# Minibinder designs against FAM136A

The target was protein FAM136A from commelinids.

Target sequence: MDPSGAMEERVVTERIRRKLEEVNAAAQQQLAGVQDHVNFTMQQAYFKCAYECFDRRRNQEGINNCVENCSVPVLTANNLVENEMARFQERLNRSLMVCQDKFEAAKLQKMKTDATQELESCVNRSIDDSIRVLPHVVEQIKSSLKMN

Starting binder: SEIDRLRRAFERLARAFDEAAEAGSTDLWEAQQVLTPEEQGIFWAIIFARQPPHQQSEFVKRVRRHGLEQAAEALERLRQ

Predicted structure:
Amino acid sequence: MDPSGAMEERVVTERIRRKLEEVNAAAQQQLAGVQDHVNFTMQQAYFKCAYECFDRRRNQEGINNCVENCSVPVLTANNLVENEMARFQERLNRSLMVCQDKFEAAKLQKMKTDATQELESCVNRSIDDSIRVLPHVVEQIKSSLKMN
Amino acid sequence: SEIDRLRRAFERLARAFDEAAEAGSTDLWEAQQVLTPEEQGIFWAIIFARQPPHQQSEFVKRVRRHGLEQAAEALERLRQ
């Protein structure tokens, strides 16, 4: 690879990295309400539940089991959010792997079009499509948490 | 007794969050400020236990940055 081609690949790689940051920023923005709900509202409910576990009719093991049981909604919510976002990330990764496969194939073929430009276009499309789906994933999470 | 102490701590945690919610706040750092150091220790231990293991070290550093040295030391012992 000559110096000219190495420079162009670095510029495209940087633009792709910035584009990936767009999906991370969109995810943080869309999840803010869910994170506030779990970190505050559900914790508030947990503390009230745990307080009521300290009943004179319960021994120490009964209190410990009761308090542990109070945490189930918060743990379930955290796991649901993590699982749904992991599925979202996995879909995006698979889409980006397709872009990589197309790039490798284009490099093996006679190149009338800059394979690097087609890679960037494929990546941008994959990221933009993921950002469009993201509000629907978050709405599914909100529905599963009964936030609405 | 230890049981009575925990019961009072959970009651105060519930009250602190209710008061913060009435004030329109969902800020964990603001809500916990009305707690005693012992209550803060219990509060942060609960939140810490729910953090993924790979985020626990940064979480302890964040607690320490907010000036909660006793809580941060207690969390570090839980990590060990």

Every structure and outcome here is a computed prediction of the interface, not a laboratory result.

## Helix 1 and helix 3 on the aromatic face

With Arg7Phe in binder helix 1, the target was predicted to find a looser partner than the starting design, which served as the template (the best design so far). Binder Arg7 had rested against target Tyr51 and Phe54. A ring might seem suited to those aromatic neighbours, but the mutant could not be placed reliably, leaving the cause unclear.

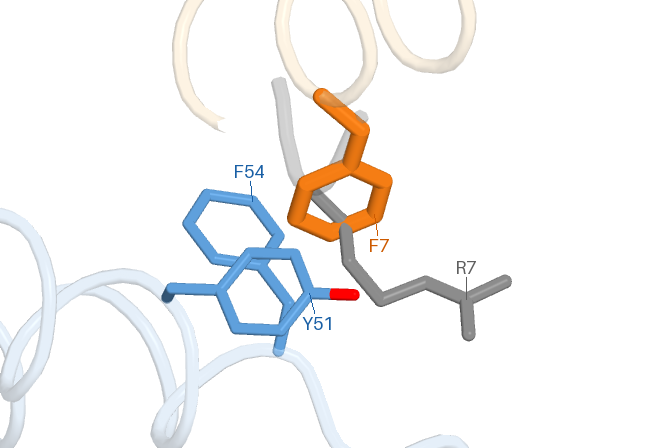
Arg7Phe, with the old side chain in gray, the new one in orange, and target Tyr51 and Phe54 in blue. These views use one predicted model apiece and draw its polar contacts as dashes; only those that persist from model to model count as bonds in the text.

Phe17Ile/Phe43Ile ranked below the template in predicted binding. Binder Phe17, in helix 1, had covered target Phe40, Gln44 and Phe47, while binder Phe43 reached the same Phe47 from helix 3. No dependable complex emerged. Losing two rings probably thinned the packing, although this design could not apportion the effect.

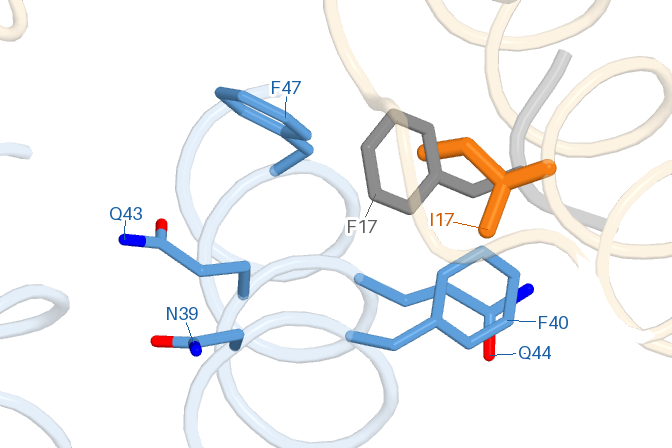
Phe17Ile among target Phe40, Gln43, Gln44 and Phe47.

With Phe17Ile/Asp18Leu, modelled binding weakened. Binder Asp18 had made a hydrogen bond to target Gln44 and a salt bridge to target Lys48, neither of which a leucine side chain can form. The new arrangement was uncertain, but helix 1 had given up a ring and a polar anchor together.

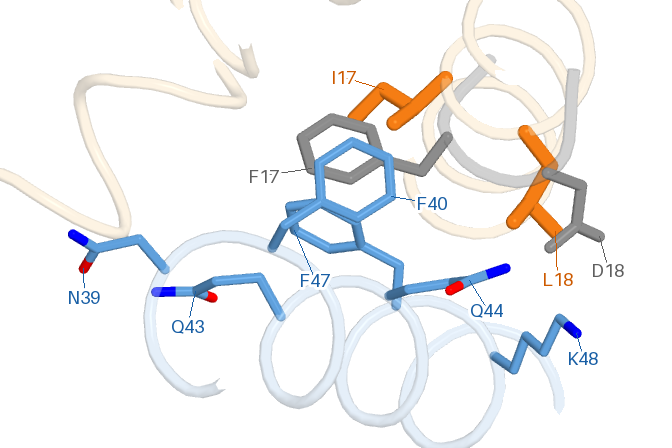
Phe17Ile/Asp18Leu laid onto the template's pose, near target Phe40, Gln44, Phe47 and Lys48.

Predicted binding under Phe10Tyr/Arg50Tyr was roughly preserved, and the template stayed. Binder Tyr10 kept the contacts with target Tyr46, Phe47, Ala50, Tyr51 and Phe54, adding a hydrogen bond to Tyr46. In helix 3, binder Tyr50 lost arginine's hydrogen bond to target Gln43 but still lay against target Tyr46, Val74 and Leu75, and gained contact with Ser71 and a backbone hydrogen bond to Asn78. Gains and losses may have cancelled.

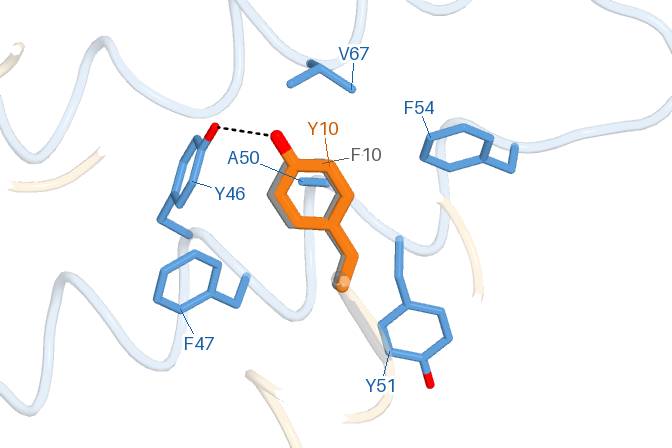
Phe10Tyr among target Tyr46, Phe47, Ala50, Tyr51 and Phe54.

On its own, Phe17Ile lowered predicted binding and left the binder without a well-defined position. This mutation was therefore enough to cause a loss without either earlier companion. Isoleucine is hydrophobic, but its short, branched shape presumably could not span target Phe40, Gln44 and Phe47 as the ring had.

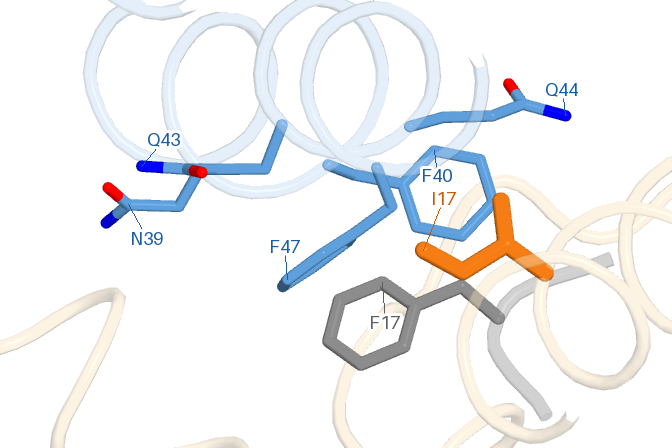
Phe17Ile with target Asn39, Phe40, Gln43, Gln44 and Phe47.

## Around target Phe40

What Ala31Val did was boost predicted binding greatly, and this design became the template. In helix 2, binder Ala31 had only grazed target Phe40, whereas valine settled against the ring. Its two extra methyl groups probably filled a gap in the binder's hydrophobic surface around that residue. Elsewhere, binder Arg50 lost contact with target Leu75.

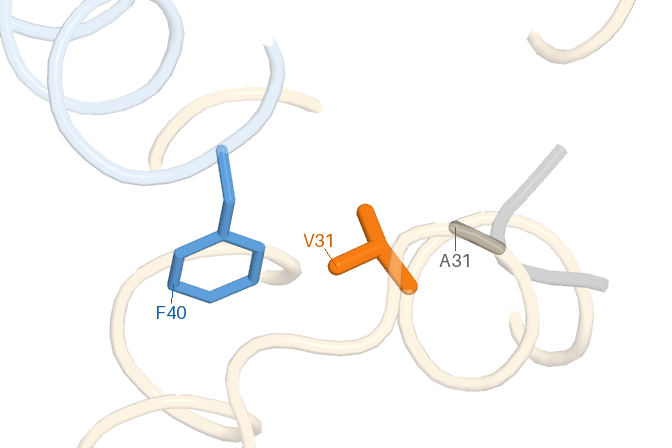
Ala31Val beside target Phe40.

Once Val31Trp/Arg62Asn was introduced, the target was expected to find the binder a far looser partner. Binder Val31 had fitted against target Phe40, while binder Arg62, in helix 4, had no consistent target contact. Tryptophan may have been too large for the space, but no trustworthy structure showed this, and the second mutation could have contributed.

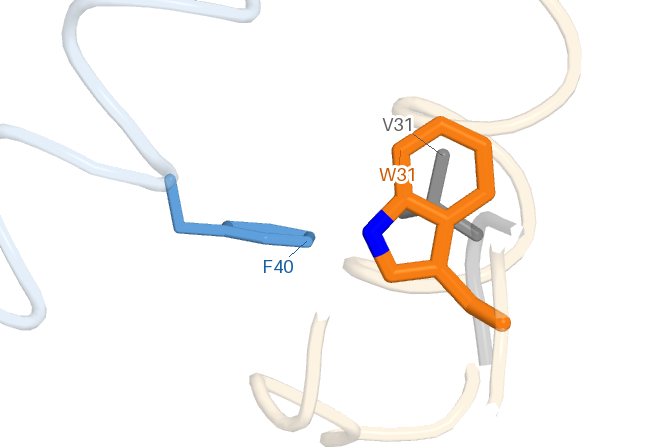
Val31Trp beside target Phe40.

Against the template, Asp18Leu/Gln51Ser was computed to be far worse. Binder Asp18 had hydrogen-bonded to target Gln44, and binder Gln51, in the loop after helix 3, to target Asn39. The mutant's placement was unresolved. Leucine cannot make the first bond and serine may be too short for the second, so either loss could have mattered.

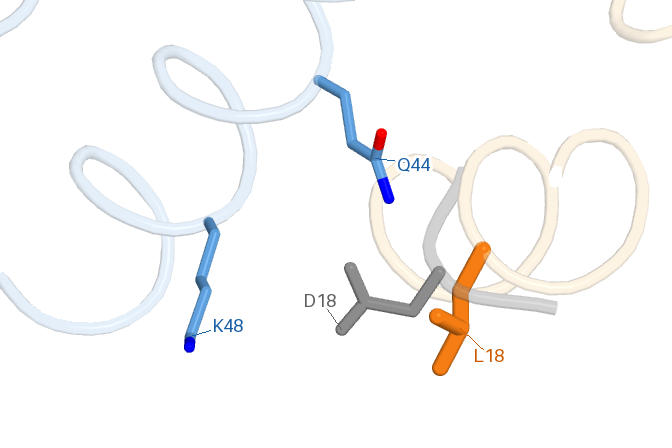
Asp18Leu near target Gln44 and Lys48.

With Phe17Asp, predicted binding weakened sharply, and no reliable complex formed in the model. In this template, binder Phe17 had lain across target Phe40, Gln43, Gln44 and Phe47. Aspartate offers little surface and a charge that is costly to bury. Taken with the isoleucine result, this suggested that the site needs a broad nonpolar side chain.

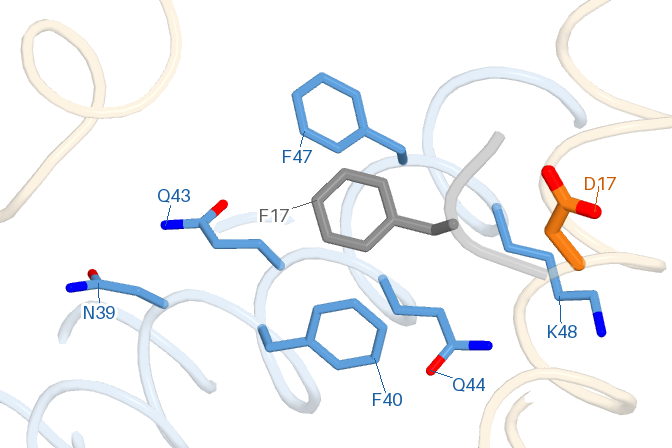
Phe17Asp laid onto the template's pose, among target Phe40, Gln43, Gln44 and Phe47.

Modelled binding under Leu28Met/Arg62Leu was severely impaired. Binder Leu28, in helix 2, had only brushed target Asn39 and Phe40, and binder Arg62 had no lasting partner on the target. The mutant could not be positioned with confidence, and those sparse contacts did not explain so large a loss.

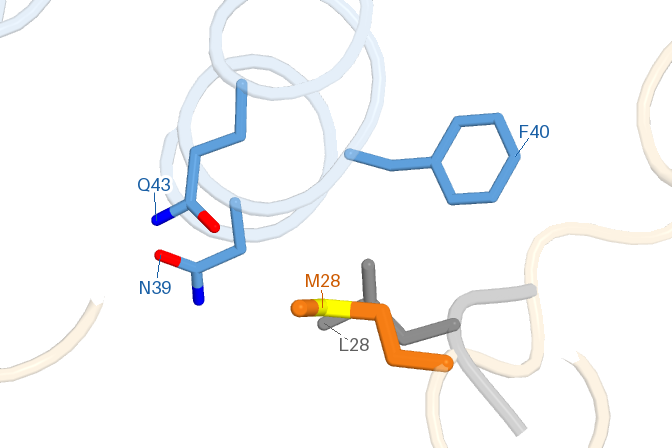
Leu28Met near target Asn39, Phe40 and Gln43.

Here Leu28Ala lowered predicted binding. Binder Ala28 sat against target Asn39, but leucine's light touch on target Phe40 was gone. Leucine may have helped enclose that ring or supported the binder's own helices, although the contacts established neither role.

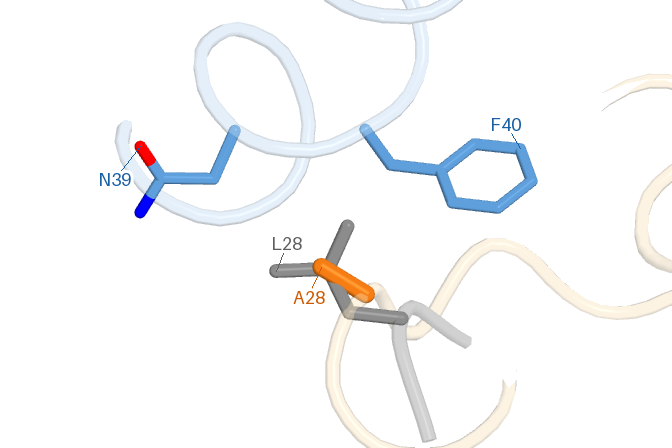
Leu28Ala near target Asn39 and Phe40.

The effect of Val31Arg was to reduce predicted binding greatly, with no settled position for the binder. A long, charged side chain replaced the valine that had leaned on target Phe40. Alongside the alanine and tryptophan designs, this pointed to a small hydrophobic space that valine filled well.

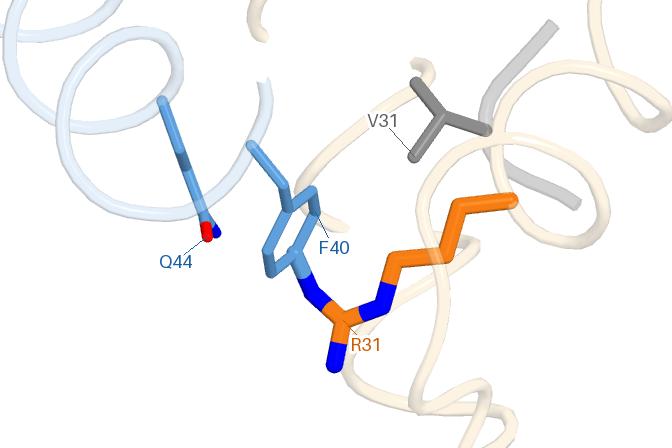
Val31Arg near target Phe40 and Gln44.

## Along target Tyr46, Phe47 and Tyr51

Given Glu11Ile in binder helix 1, the target was predicted to have a looser partner. Both side chains touched target Tyr51. Binder Ala14 gained contact with that tyrosine and binder His54 with target Glu82, while binder Arg50 lost its hydrogen bond to target Gln43. These mixed shifts offered no clear cause, but added contacts did not ensure a better design.

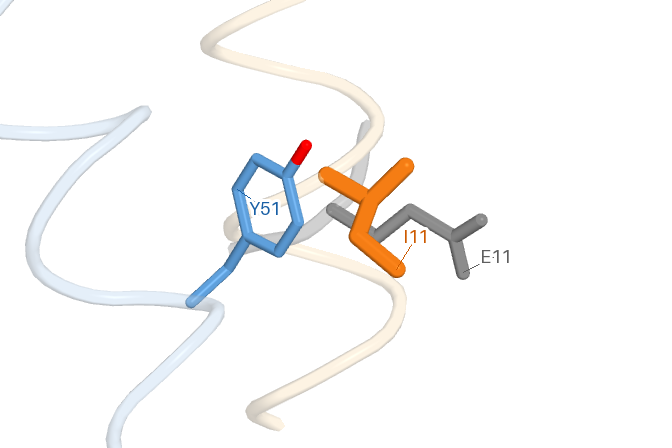
Glu11Ile beside target Tyr51.

Leu13Arg/Ala20Thr came out far below the template in the prediction, with its binding geometry undetermined. In helix 1, binder Leu13 had met target Phe47, and binder Ala20 target Phe40. Arginine may have brought charge into a nonpolar patch, while threonine is bulkier than alanine and less favorable in a helix. Their effects were not separated.

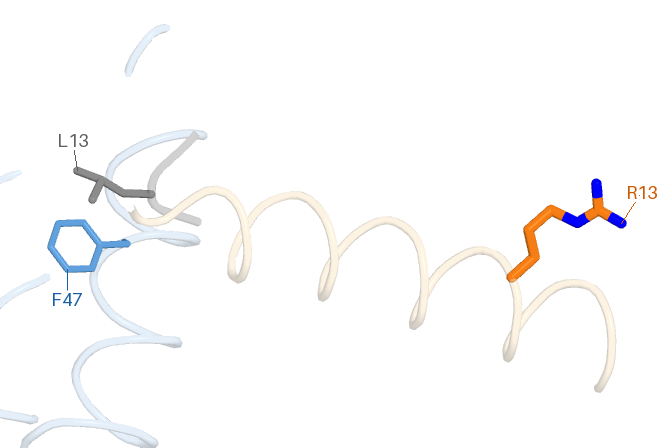
Leu13Arg laid onto the template's pose, beside target Phe47.

With Ile46Trp in helix 3, computed binding weakened greatly. Binder Trp46 kept isoleucine's contacts with target Tyr46 and Phe47 and also reached target Val67, while binder Pro52 gained target Asn78. However, binder Arg50 lost both its hydrogen bond to target Gln43 and its packing on target Tyr46. The large ring plausibly disturbed the neighbouring fit.

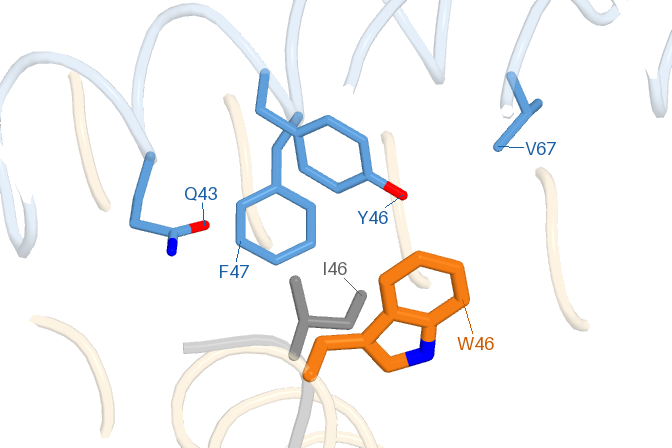
Ile46Trp among target Gln43, Tyr46, Phe47 and Val67.

Expected binding under Ala14Ser/Ile47Arg was heavily impaired. Binder Ala14 had nestled against target Phe47 and Lys48, and binder Ile47, in helix 3, against target Gln43. Both mutations put polar groups where nonpolar ones had packed, a likely penalty, though the model gave no dependable arrangement to check.

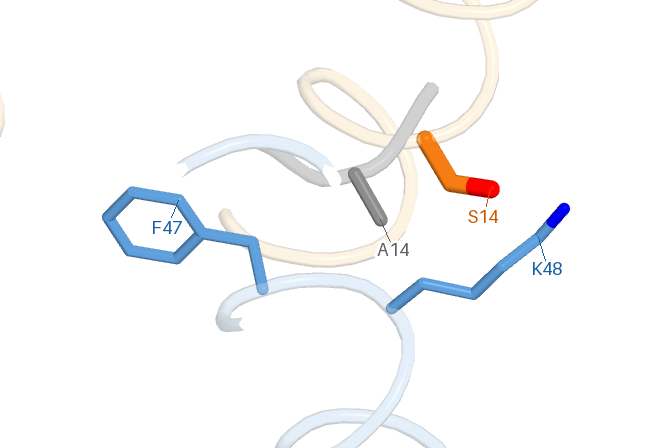
Ala14Ser laid onto the template's pose, near target Phe47 and Lys48.

## The binder's loops and adjoining helices

Here Gln51Met/His54Arg raised predicted binding, and both mutations joined Val31 in the template. In helix 4, binder His54 had scarcely reached target Glu82, whereas the longer, positive arginine lay against it and formed a salt bridge. Binder Met51 gave up the hydrogen bond to target Asn39 and only skimmed that residue and target Asn78. Binder Arg50 shifted from target Gln43 and Tyr46 to Ser71 and Leu75, and binder Pro52 met target Asn78. The salt bridge was a plausible contributor, but neither mutation was tested alone.

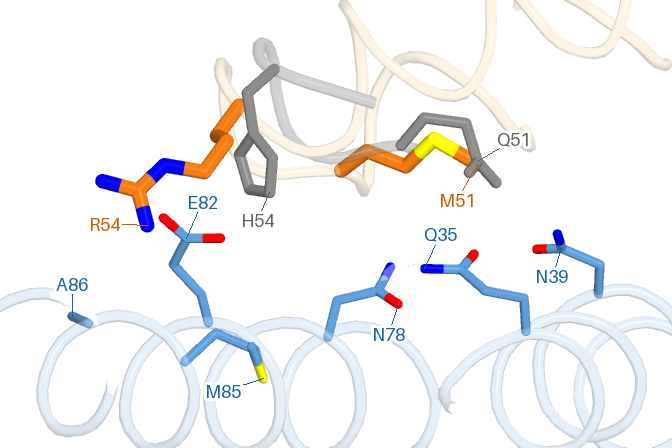
Gln51Met/His54Arg near target Asn39, Asn78 and Glu82.

With Thr26Ile/Ile46Glu built in, the target was predicted to find a much looser partner, and the complex was poorly defined. Binder Thr26, in the loop after helix 1, had touched target Phe40, and binder Ile46 target Tyr46 and Phe47. A carboxylate probably suited those rings poorly, although the loop mutation may also have had a cost.

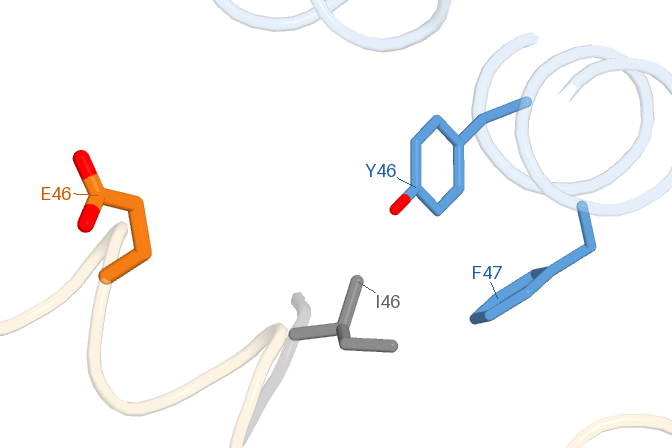
Ile46Glu laid onto the template's pose, near target Tyr46 and Phe47.

Ser25Ala/Arg50Ser ranked above the template in predicted binding and was carried forward. In the loop, binder Ala25 rested on target Phe40, which serine had hardly touched. Binder Ser50 dropped arginine's contacts with target Ser71 and Leu75 but kept the backbone hydrogen bond to target Asn78 and added another hydrogen bond to it. Binder Glu58 and Arg62 gained hydrogen bonds to target Asn24 and Gln35, respectively, while binder Thr26 left target Phe40 and binder Pro52 left target Asn78. The binder seemed to have reseated itself, and either mutation could have driven the gain.

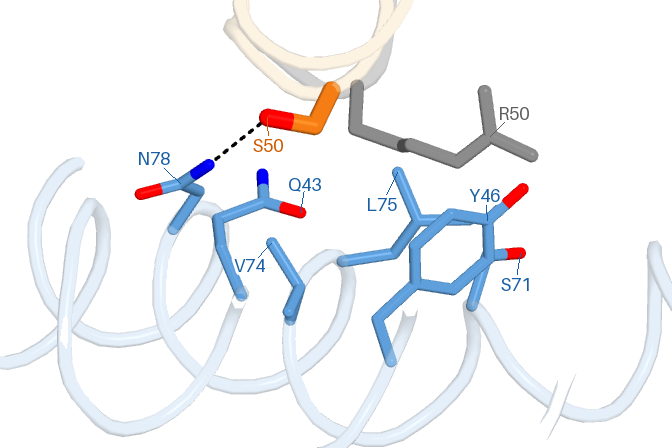
Arg50Ser near target Tyr46, Ser71, Leu75 and Asn78.

## The whole interface

The best design carried Ser25Ala/Ala31Val/Arg50Ser/Gln51Met/His54Arg. It was predicted to bind far better than the start, and its interface was modelled with confidence.

Final binder: SEIDRLRRAFERLARAFDEAAEAGATDLWEVQQVLTPEEQGIFWAIIFASMPPRQQSEFVKRVRRHGLEQAAEALERLRQ

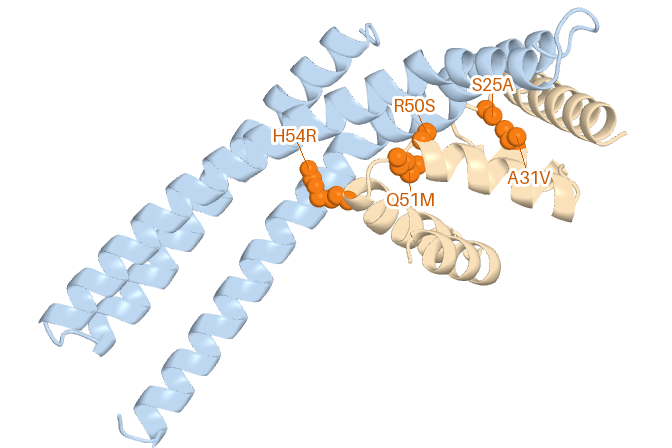
The final complex, with the target in pale blue, the binder in pale orange and side chains that differ from the start as orange spheres.

The predictions favored close nonpolar packing on target Phe40, Tyr46, Phe47, Tyr51 and Phe54. Binder helix 1 carried much of it, with an aromatic ring at position 10 and phenylalanine at 17, supported by Leu13, Ala14 and the isoleucines at 46 and 47. Target Phe40 was best surrounded by compact side chains: alanines at binder positions 20, 21 and 25, and above all valine at 31, the only gain traced to a single mutation. Nearby, binder position 28 fared best as leucine.

At the polar edge, the favored design paired binder Asp18 with target Gln44, binder Ser50 with target Asn78, and binder Arg54 and Arg62 with target Glu82 and Asp36, respectively, though none of these pairings was tested in isolation. The predictions argued against shrinking binder Phe17 or Leu28, putting tryptophan or charge at binder positions 31 and 46, and replacing binder Arg7 or Glu11 with hydrophobic residues merely because they face aromatic rings.